Mutational analysis of a minibinder against a BppU N-terminal domain-containing protein

A tyrosine close to the N terminus marks the binding site on the target, a BppU N-terminal domain-containing protein from an Acidobacteriota bacterium, whose sequence here may represent a single domain. The tyrosine lies in a loop beside a strand open to backbone pairing. All structures are computed models of the complex, and all binding outcomes are predictions drawn from them, not measurements.

Target sequence: MPAGIYNFTCDQGATFERVIEITNYDDSIVDLSGKTGRMQVRKDIESASALIELTTENNRMTFDSNAGSITLLISAADTAALQFSGIYDLEVVSSDGTVDRVLQGIFDLDENVTT

Starting 72-residue binder: QLLERSNPDATVTELKDGSFKVTFDSDVDDDDLEITVTRYDDDDDVEEYVVVFSYKKNGKEVIKIWYFRKIR

Co-folded model of the target and the binder:
């Protein structure tokens, strides 16, 4: 499956929450059962480390297998600590190790004035 | 043949110039609408598309990823 292109805007210092709903070409919802997910935000493609990582294992990403949806969550404390916009992709990993890239794009940090 | 699909919240329509239009239910907030279309060929007879758009529903931002197929 090809990755969709979407640009997030994250308000620095505010809770970031987004719901991603996926509908297959046959109107079925995507089967997320037994799968894991990860999304890395990096300053650029060559960066050695992520600015932030969202995974199904670190409470920043939650799958709802009944709805075929993915919820992204970054706490206000964590968004306040971000310093840079970046690029990202979001991957879903099946139990057999198959990796599907679901989304990619820009993660745009809207910096707060109040600190 | 031009694509059109609906769910309870939205209708996605392919236009003659190859662009896509999203029409929302009246209770959907689309002030910050972003729509992107990615196309690739899966085989000789089928084109696949990924349409991504977002809207607010009940105060939450929802990103919709919709896979389409089109027979050539």
């Amino acid at each position: 499956m090809p990755a969709g292109i979407y640009n997030f805007t994250c308000d620095q210092g505010a809770t970031f929450e987004r719901v991603i709903e996926i509908t297959n070409y046959d109107d079925s919802i995507v089967d997320l059962s037994g799968k894991t997910g990860r999304m890395q935000v990096r300053k650029d493609i060559e960066s050695a480390s992520a600015l932030i990582e969202l995974t199904t294992e670190n409470n920043r990403m939650t799958f709802d297998s009944n709805a075929g949806s993915i919820t992204l969550l970054i706490s206000a404390a964590d968004t306040a600590a971000l310093q840079f916009s970046g690029i990202y992709d979001l991957e879903v990993v099946s139990s057999d190790g198959t990796v599907d890239r679901v989304l990619q794009g820009i993660f745009d940090l809207d910096e707060n004035v109040t600190t | 043949q031009l694509l059109e699909r609906s769910n309870p919240d939205a209708t996605v329509t392919e236009l003659k110039d190859g662009s896509f239009k999203v029409t929302f239910d009246s209770d959907v907030d689309d002030d910050d609408l972003e729509i992107t279309v990615t196309r690739y060929d899966d085989d000789d007879d089928v084109e696949e598309y990924v349409v991504v758009f977002s809207y607010k529903k009940n105060g939450k931002e929802v990103i919709k990823i919709w896979y389409f197929r089109k027979i050539r």

In the starting model, binder strand 6 pairs with the target's backbone from Val19 to Tyr25. Strands 4 and 5 of the binder meet the target's N-terminal loop, including that tyrosine, Tyr6. Every mutation is in the binder. Each candidate is built on and compared with the template, the best design up to that point.

(1) Mutating Val50 to Tyr and Arg69 to Leu is expected to reduce affinity. In strand 5, the larger Tyr50 extends over target Met1 to Gly4 and hydrogen-bonds to the Pro2 backbone, while Leu69 keeps the contact with target Tyr25. However, binder Thr36 and Tyr67 lose hydrogen bonds to the target's backbone, suggesting that the added contact comes at the expense of the surrounding fit.

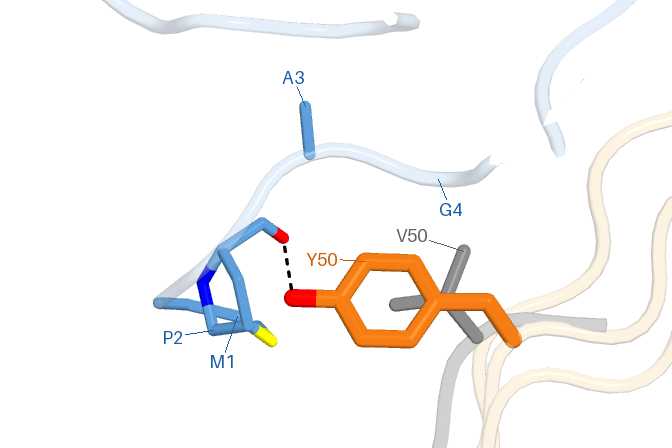
Val50 to Tyr beside target Met1 to Gly4, with the old side chain in gray, the new one in orange and target residues in blue. These views use one predicted model apiece and draw its polar contacts as dashes; some don't hold up in repeat predictions, and the text doesn't count them.

(2) With Trp66 to Gln and Tyr67 to Gln, both in strand 6, predicted affinity falls sharply. Trp66 rests against target Thr23, which Gln66 only grazes. Gln67 reaches target Met1 and Pro2 but gives up the tyrosine's packing with Ile22, Asn24 and Tyr25 and its backbone bond to Thr23. Flexible polar side chains probably cover this surface less well than aromatic rings.

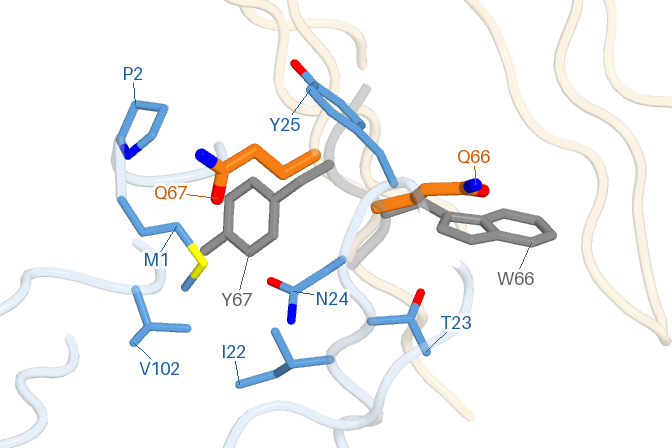
Trp66 to Gln and Tyr67 to Gln, with target Met1, Pro2 and Ile22 to Tyr25.

(3) Val62 to Ile is expected to enhance affinity, and the candidate becomes the template. Either side chain lies against target Glu21, and isoleucine adds a methylene while keeping the β-branching that suits a strand. The contacts do not explain the gain: binder Lys60 and Lys64 lose their salt bridges, and Glu61 its hydrogen bond to target Tyr6.

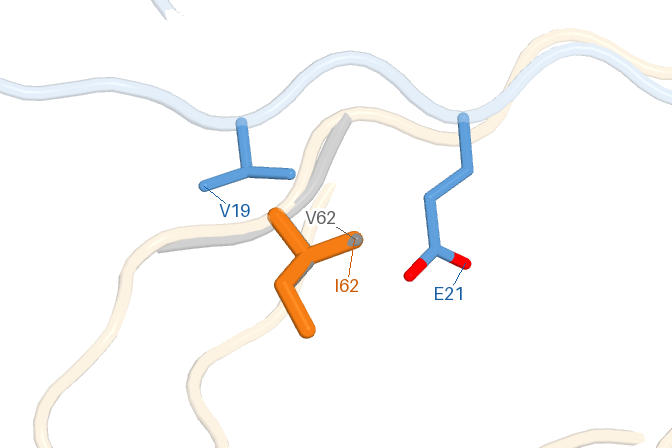
Val62 to Ile, with target Val19 and Glu21.

(4) Combining Arg5 to Val with Ile63 to Leu lowers predicted affinity. Arg5, in strand 1, forms a salt bridge with target Asp27, whereas the short, neutral valine makes no lasting contact. Leu63 preserves the strand pairing and the packing with target Tyr6, Phe8 and Ile20, but not Arg18. Binder Asp9 also comes close to the like-charged target Glu21, so poorer electrostatics may contribute.

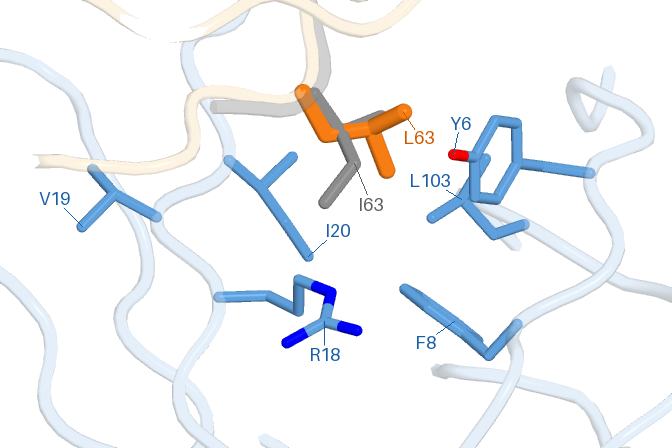
Ile63 to Leu among target Tyr6, Phe8, Arg18 and Ile20.

(5) Glu34 to Gln together with Tyr40 to Thr is expected to enhance affinity, and both enter the template. In strand 4, Glu34 has no stable partner, but the neutral Gln34 lies against target Tyr6 and Asn7 and hydrogen-bonds to the Asn7 backbone, as an amide can and a carboxylate often cannot. The smaller Thr40 retains its loop's contact with target Pro2. Binder Tyr67 now packs and hydrogen-bonds with that proline, and Glu48 meets target Tyr25. The two mutations' shares cannot be separated.

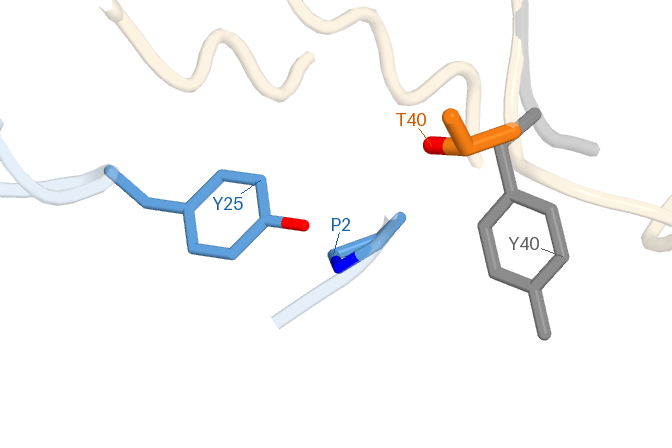
Tyr40 to Thr, with target Pro2 and Tyr25.

(6) For Gln34 to Tyr with Glu61 to Leu, the prediction is reduced affinity. Tyr34 keeps the glutamine's contacts and adds a hydrogen bond to target Asn7. Leu61, in strand 6, still touches target Arg18 but loses the salt bridge to it and the backbone bond to Val19. These losses plausibly outweigh the addition.

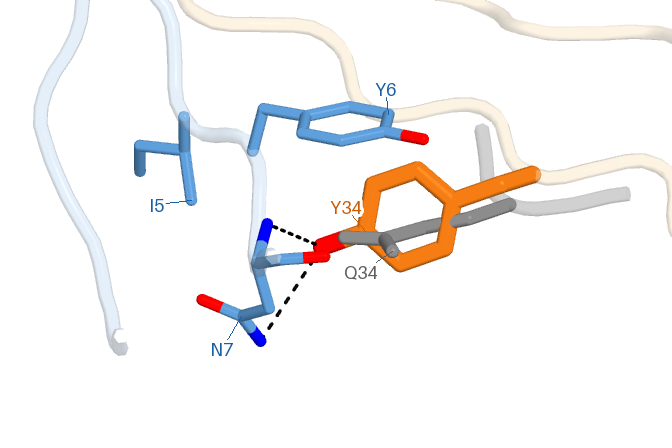
Gln34 to Tyr beside target Ile5, Tyr6 and Asn7.

(7) Thr38 to Pro and Ile62 to Met are together expected to reduce affinity greatly. Pro38 trades a marginal contact with target Ile5 for packing against Pro2, and Met62 reaches target Val19 as well as Glu21. Binder Glu48 and Val50 lose contacts, and Tyr67 loses its bond to target Pro2. Proline lacks a backbone NH and may distort strand 4, although methionine could share the blame.

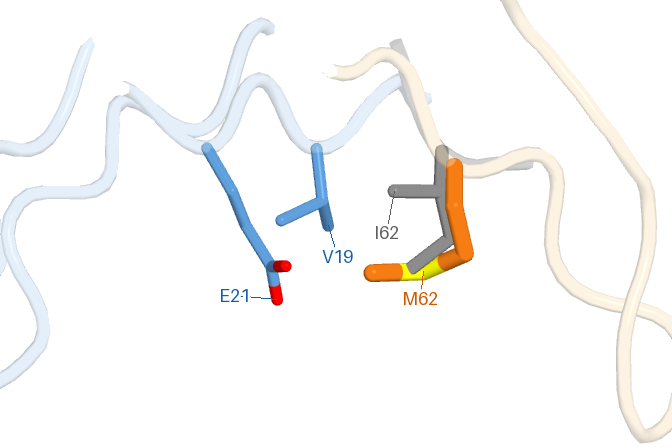
Ile62 to Met, with target Val19 and Glu21.

(8) Ile65 to Ala, made alone, is expected to reduce affinity. The backbone bonds to target Glu21 and Thr23 survive, but the side-chain packing with Ile20, Ile22 and Leu103 disappears. Strand pairing evidently does not make up for leaving this hydrophobic patch uncovered.

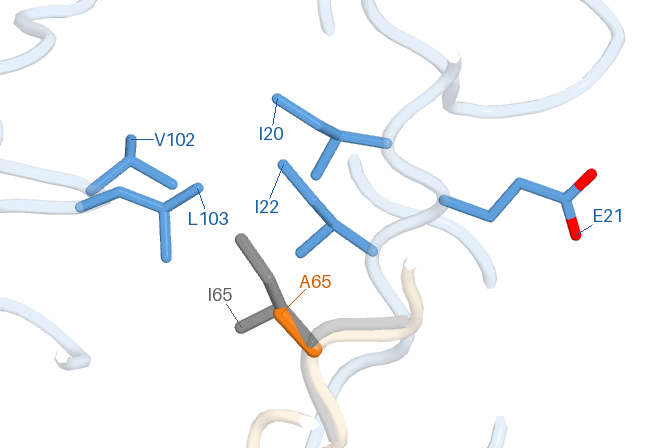
Ile65 to Ala, facing target Ile20, Ile22 and Leu103.

(9) When Arg5 to Gly is paired with Val52 to Ala, predicted affinity drops steeply. In the template, Arg5 bridges to target Asp27, and Val52 in strand 5 sits against target Gly4, Tyr6 and Leu103. The candidate cannot be placed reliably on the target, so its contacts are unknown. Removing charge and hydrophobic bulk at once may leave too little to anchor it.

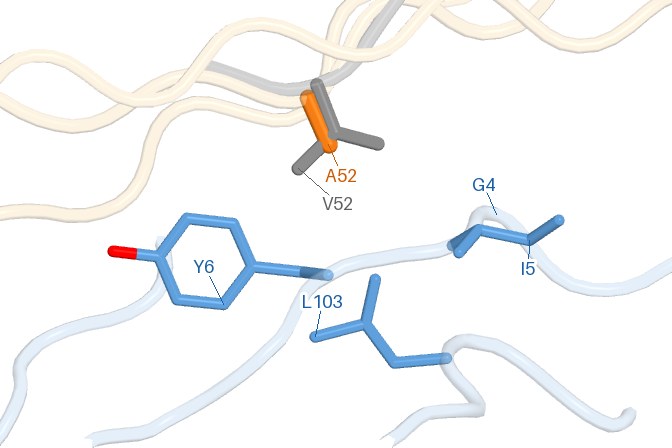
Val52 to Ala, with target Gly4, Ile5, Tyr6 and Leu103.

(10) A single mutation, Arg69 to Tyr, weakens predicted binding. Old and new side chains both lie against target Tyr25, so the contacts offer no clear cause. Arginine's positive charge may suit the aromatic ring or this acidic stretch of the target.

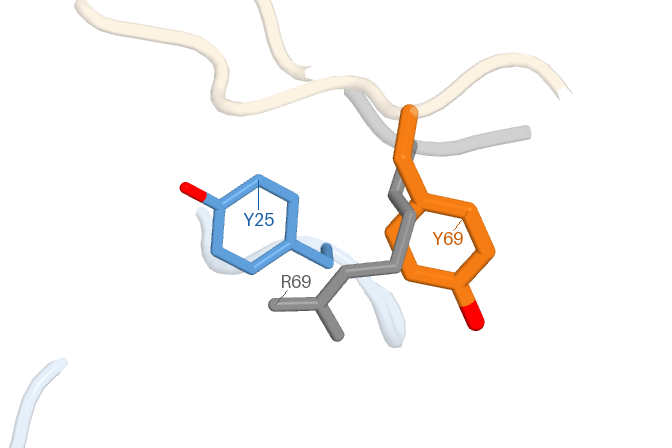
Arg69 to Tyr beside target Tyr25.

(11) Gln34 to Phe with Val52 to Leu is expected to reduce affinity substantially. Phe34 retains target Tyr6 but has no polar group for Asn7 and loses that contact. Leu52, though larger than valine, no longer meets target Leu103. Binder Thr36, Val50 and Ile63 also shed packing, which suggests a poorer fit along the target's N-terminal segment.

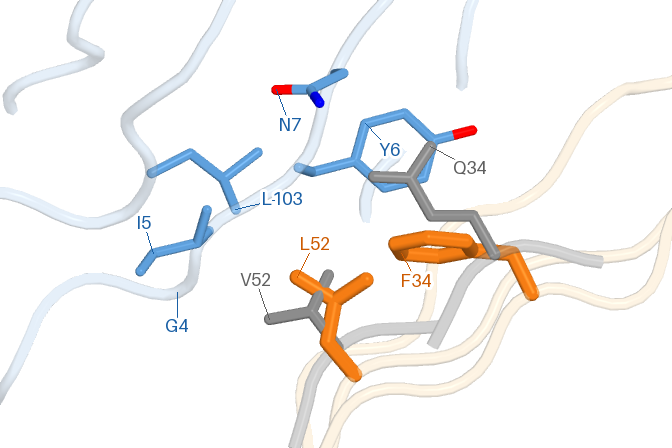
Gln34 to Phe and Val52 to Leu, with target Gly4 to Asn7 and Leu103.

(12) Ile65 to Arg brings a large fall in predicted affinity. Arginine keeps the strand pairing and the contact with target Ile22, and reaches Val102, hydrogen-bonding to its backbone. It abandons target Ile20 and Leu103, however, and binder Tyr67 lets go of target Pro2. The patch appears to need nonpolar filling, and a long charged side chain fares worse than alanine does.

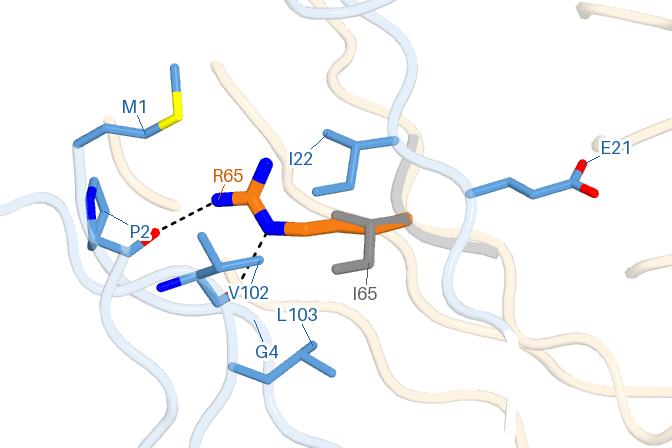
Ile65 to Arg, with target Ile22, Val102 and Leu103.

(13) The candidate carrying Glu61 to Leu and Trp66 to Met is expected to bind less tightly. This time Leu61 keeps the backbone bond to target Val19, but it again lacks the Arg18 salt bridge. Met66 only brushes target Thr23, where the broad indole ring makes firm contact. Either loss could be responsible.

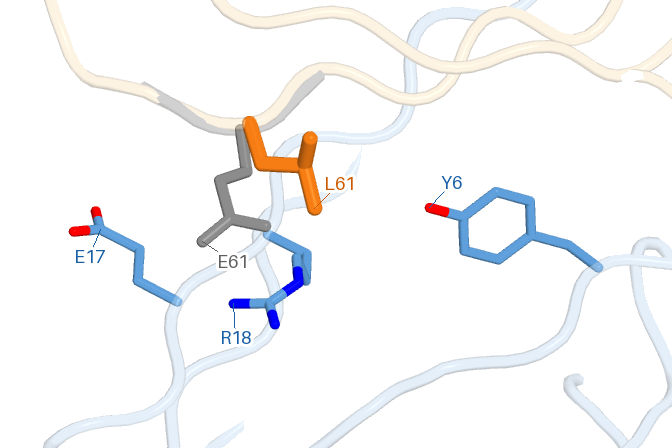
Glu61 to Leu, with target Tyr6, Glu17 and Arg18.

(14) Arg69 to Trp is expected to reduce affinity. Contact with target Tyr25 persists, while binder Tyr67 loses its packing and hydrogen bond with target Pro2. As with tyrosine, an aromatic ring seems a poor substitute for the flexible, charged arginine.

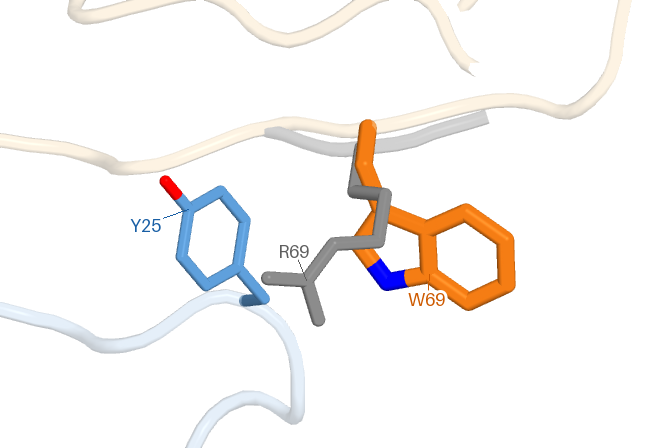
Arg69 to Trp beside target Tyr25.

(15) Val52 to Glu plus Ile63 to Leu gives lower predicted affinity. Glu52 hydrogen-bonds to the target Ile5 backbone but leaves Tyr6 and Leu103, and Leu63 again misses target Arg18. Binder Gln34 and Thr36 lose their bonds to the target's loop. A carboxylate probably fits this largely nonpolar spot badly, though it is not tested alone.

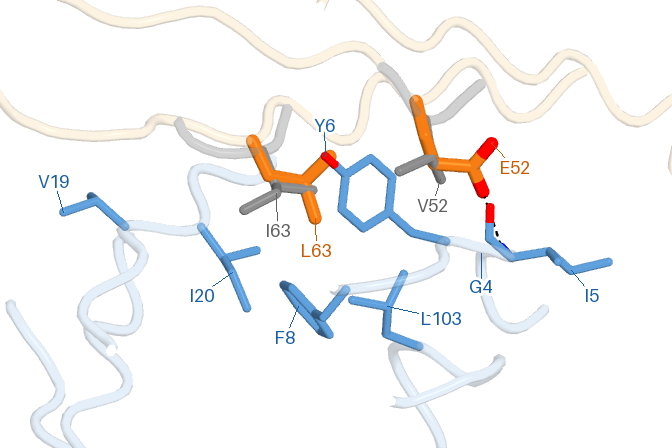
Val52 to Glu and Ile63 to Leu, with target Gly4, Ile5, Tyr6, Phe8, Ile20 and Leu103.

(16) Glu61 to Asp is expected to leave affinity essentially unchanged, and the template keeps glutamate. The shorter acid maintains the packing and salt bridge with target Arg18 and the backbone bond to Val19. Charge appears to matter more here than length.

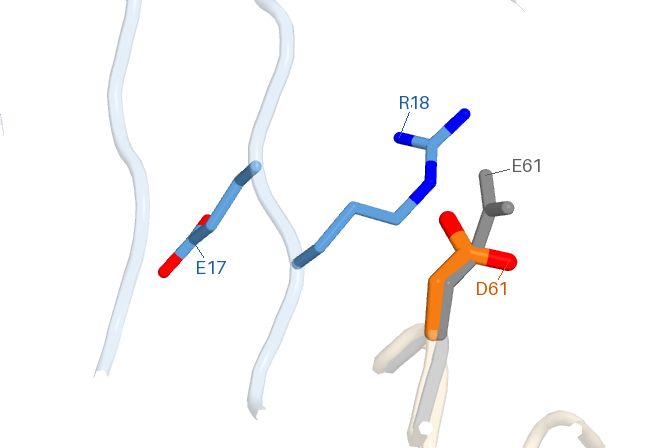
Glu61 to Asp, with target Glu17 and Arg18.

(17) Mutating Glu61 to Ile and Phe68 to Val reduces predicted affinity. Position 68, in strand 6, has only slight contact with target Tyr25 before and after. Ile61 holds its backbone bond and still touches target Arg18, but forms no salt bridge. That is the visible loss, although Val68 could act through the binder's own fold.

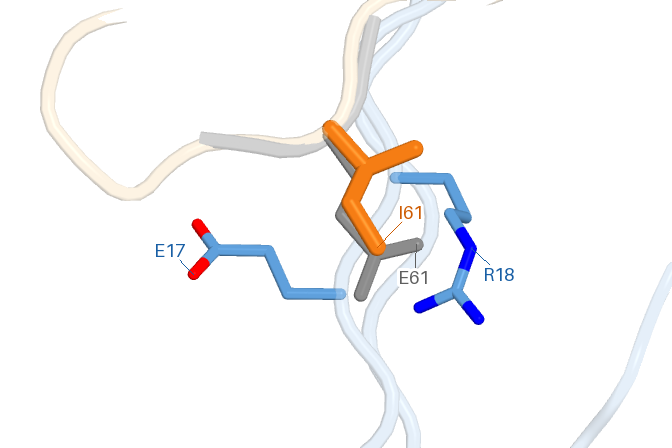
Glu61 to Ile, with target Glu17 and Arg18.

(18) Thr36 to Ser with Ser54 to Asn is expected to enhance affinity, and the template takes both. In strand 4, Ser36 drops a methyl group yet keeps the packing and backbone-directed hydrogen bond with target Ile5. In strand 5, Asn54 stays against target Tyr6 but lacks the serine's hydrogen bond to it. No new contact accounts for the improvement.

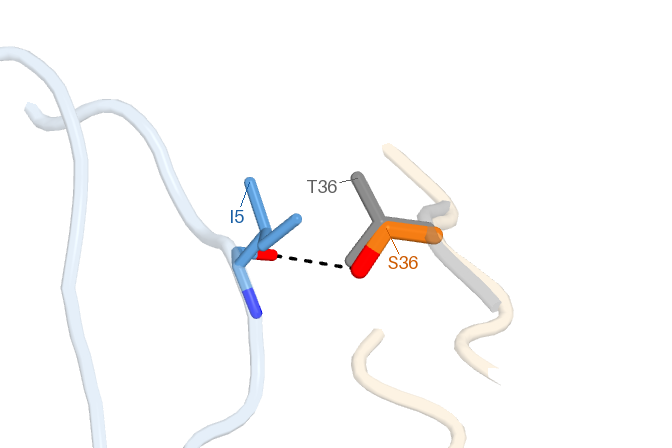
Thr36 to Ser beside target Ile5.

(19) Glu61 to Gln and Tyr67 to Phe are jointly expected to reduce affinity. Gln61 resembles glutamate in shape but cannot form the salt bridge with target Arg18. Phe67 still covers target Ile22, Asn24 and Tyr25, but without a hydroxyl it loses the bond to the Pro2 backbone and the packing with Met1 and Pro2. A regained salt bridge between binder Lys60 and target Glu17 apparently does not compensate.

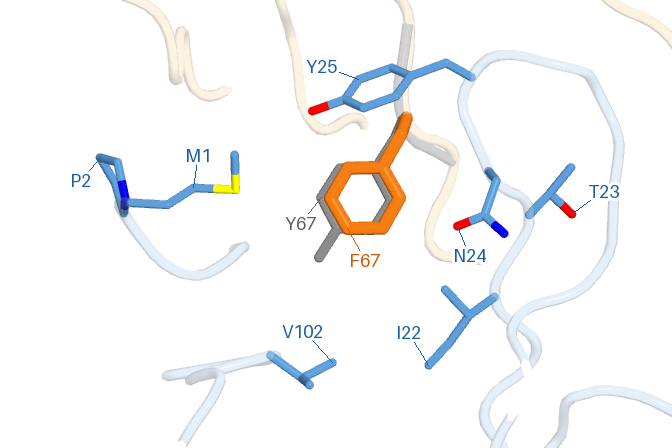
Tyr67 to Phe, with target Met1, Pro2 and Ile22 to Tyr25.

The best design overall is candidate 18, which carries Glu34 to Gln, Thr36 to Ser, Tyr40 to Thr, Ser54 to Asn and Val62 to Ile. Its interface is modeled with confidence, and its predicted affinity is far above that of the starting binder.

Final binder: QLLERSNPDATVTELKDGSFKVTFDSDVDDDDLQISVTRTDDDDDVEEYVVVFNYKKNGKEIIKIWYFRKIR

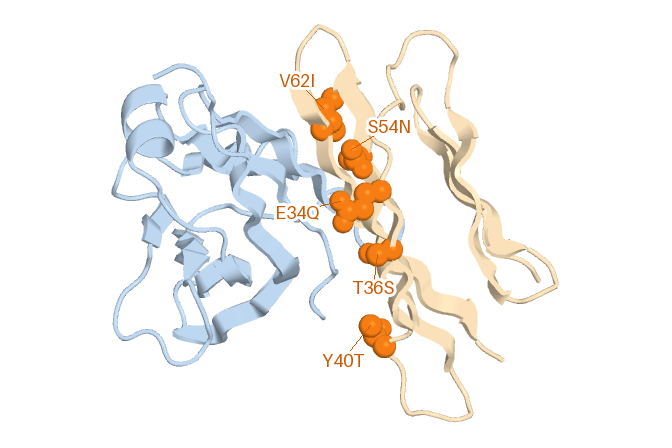
The final complex, with the target in pale blue, the binder in pale orange and side chains that differ from the start as orange spheres.

The predictions favor a binder strand that pairs with target Val19, Glu21 and Thr23 and presents branched hydrophobic side chains to the adjoining patch. Binder Ile65, against target Ile20, Ile22 and Leu103, has the clearest support, and Ile62 is preferred to valine. Paired mutations suggest also keeping Val52 and Ile63 against target Tyr6, Trp66 over Thr23, and Tyr67 with its hydroxyl toward Pro2.

At the edges, the models favor an acid of either length at binder position 61 for target Arg18, Arg5 for target Asp27, and Arg69 beside target Tyr25. Along the target's N-terminal loop they favor small or medium polar residues, namely binder Gln34, Ser36, Thr40 and Asn54, each introduced as part of a pair.

The predictions argue against shrinking or charging position 65 and against aromatic rings at 69. With less certainty, they disfavor neutralizing position 61, placing proline in strand 4, and enlarging positions 34, 50 or 52. Several candidates gain a hydrogen bond yet lose predicted affinity, so a new contact is best judged by what it displaces.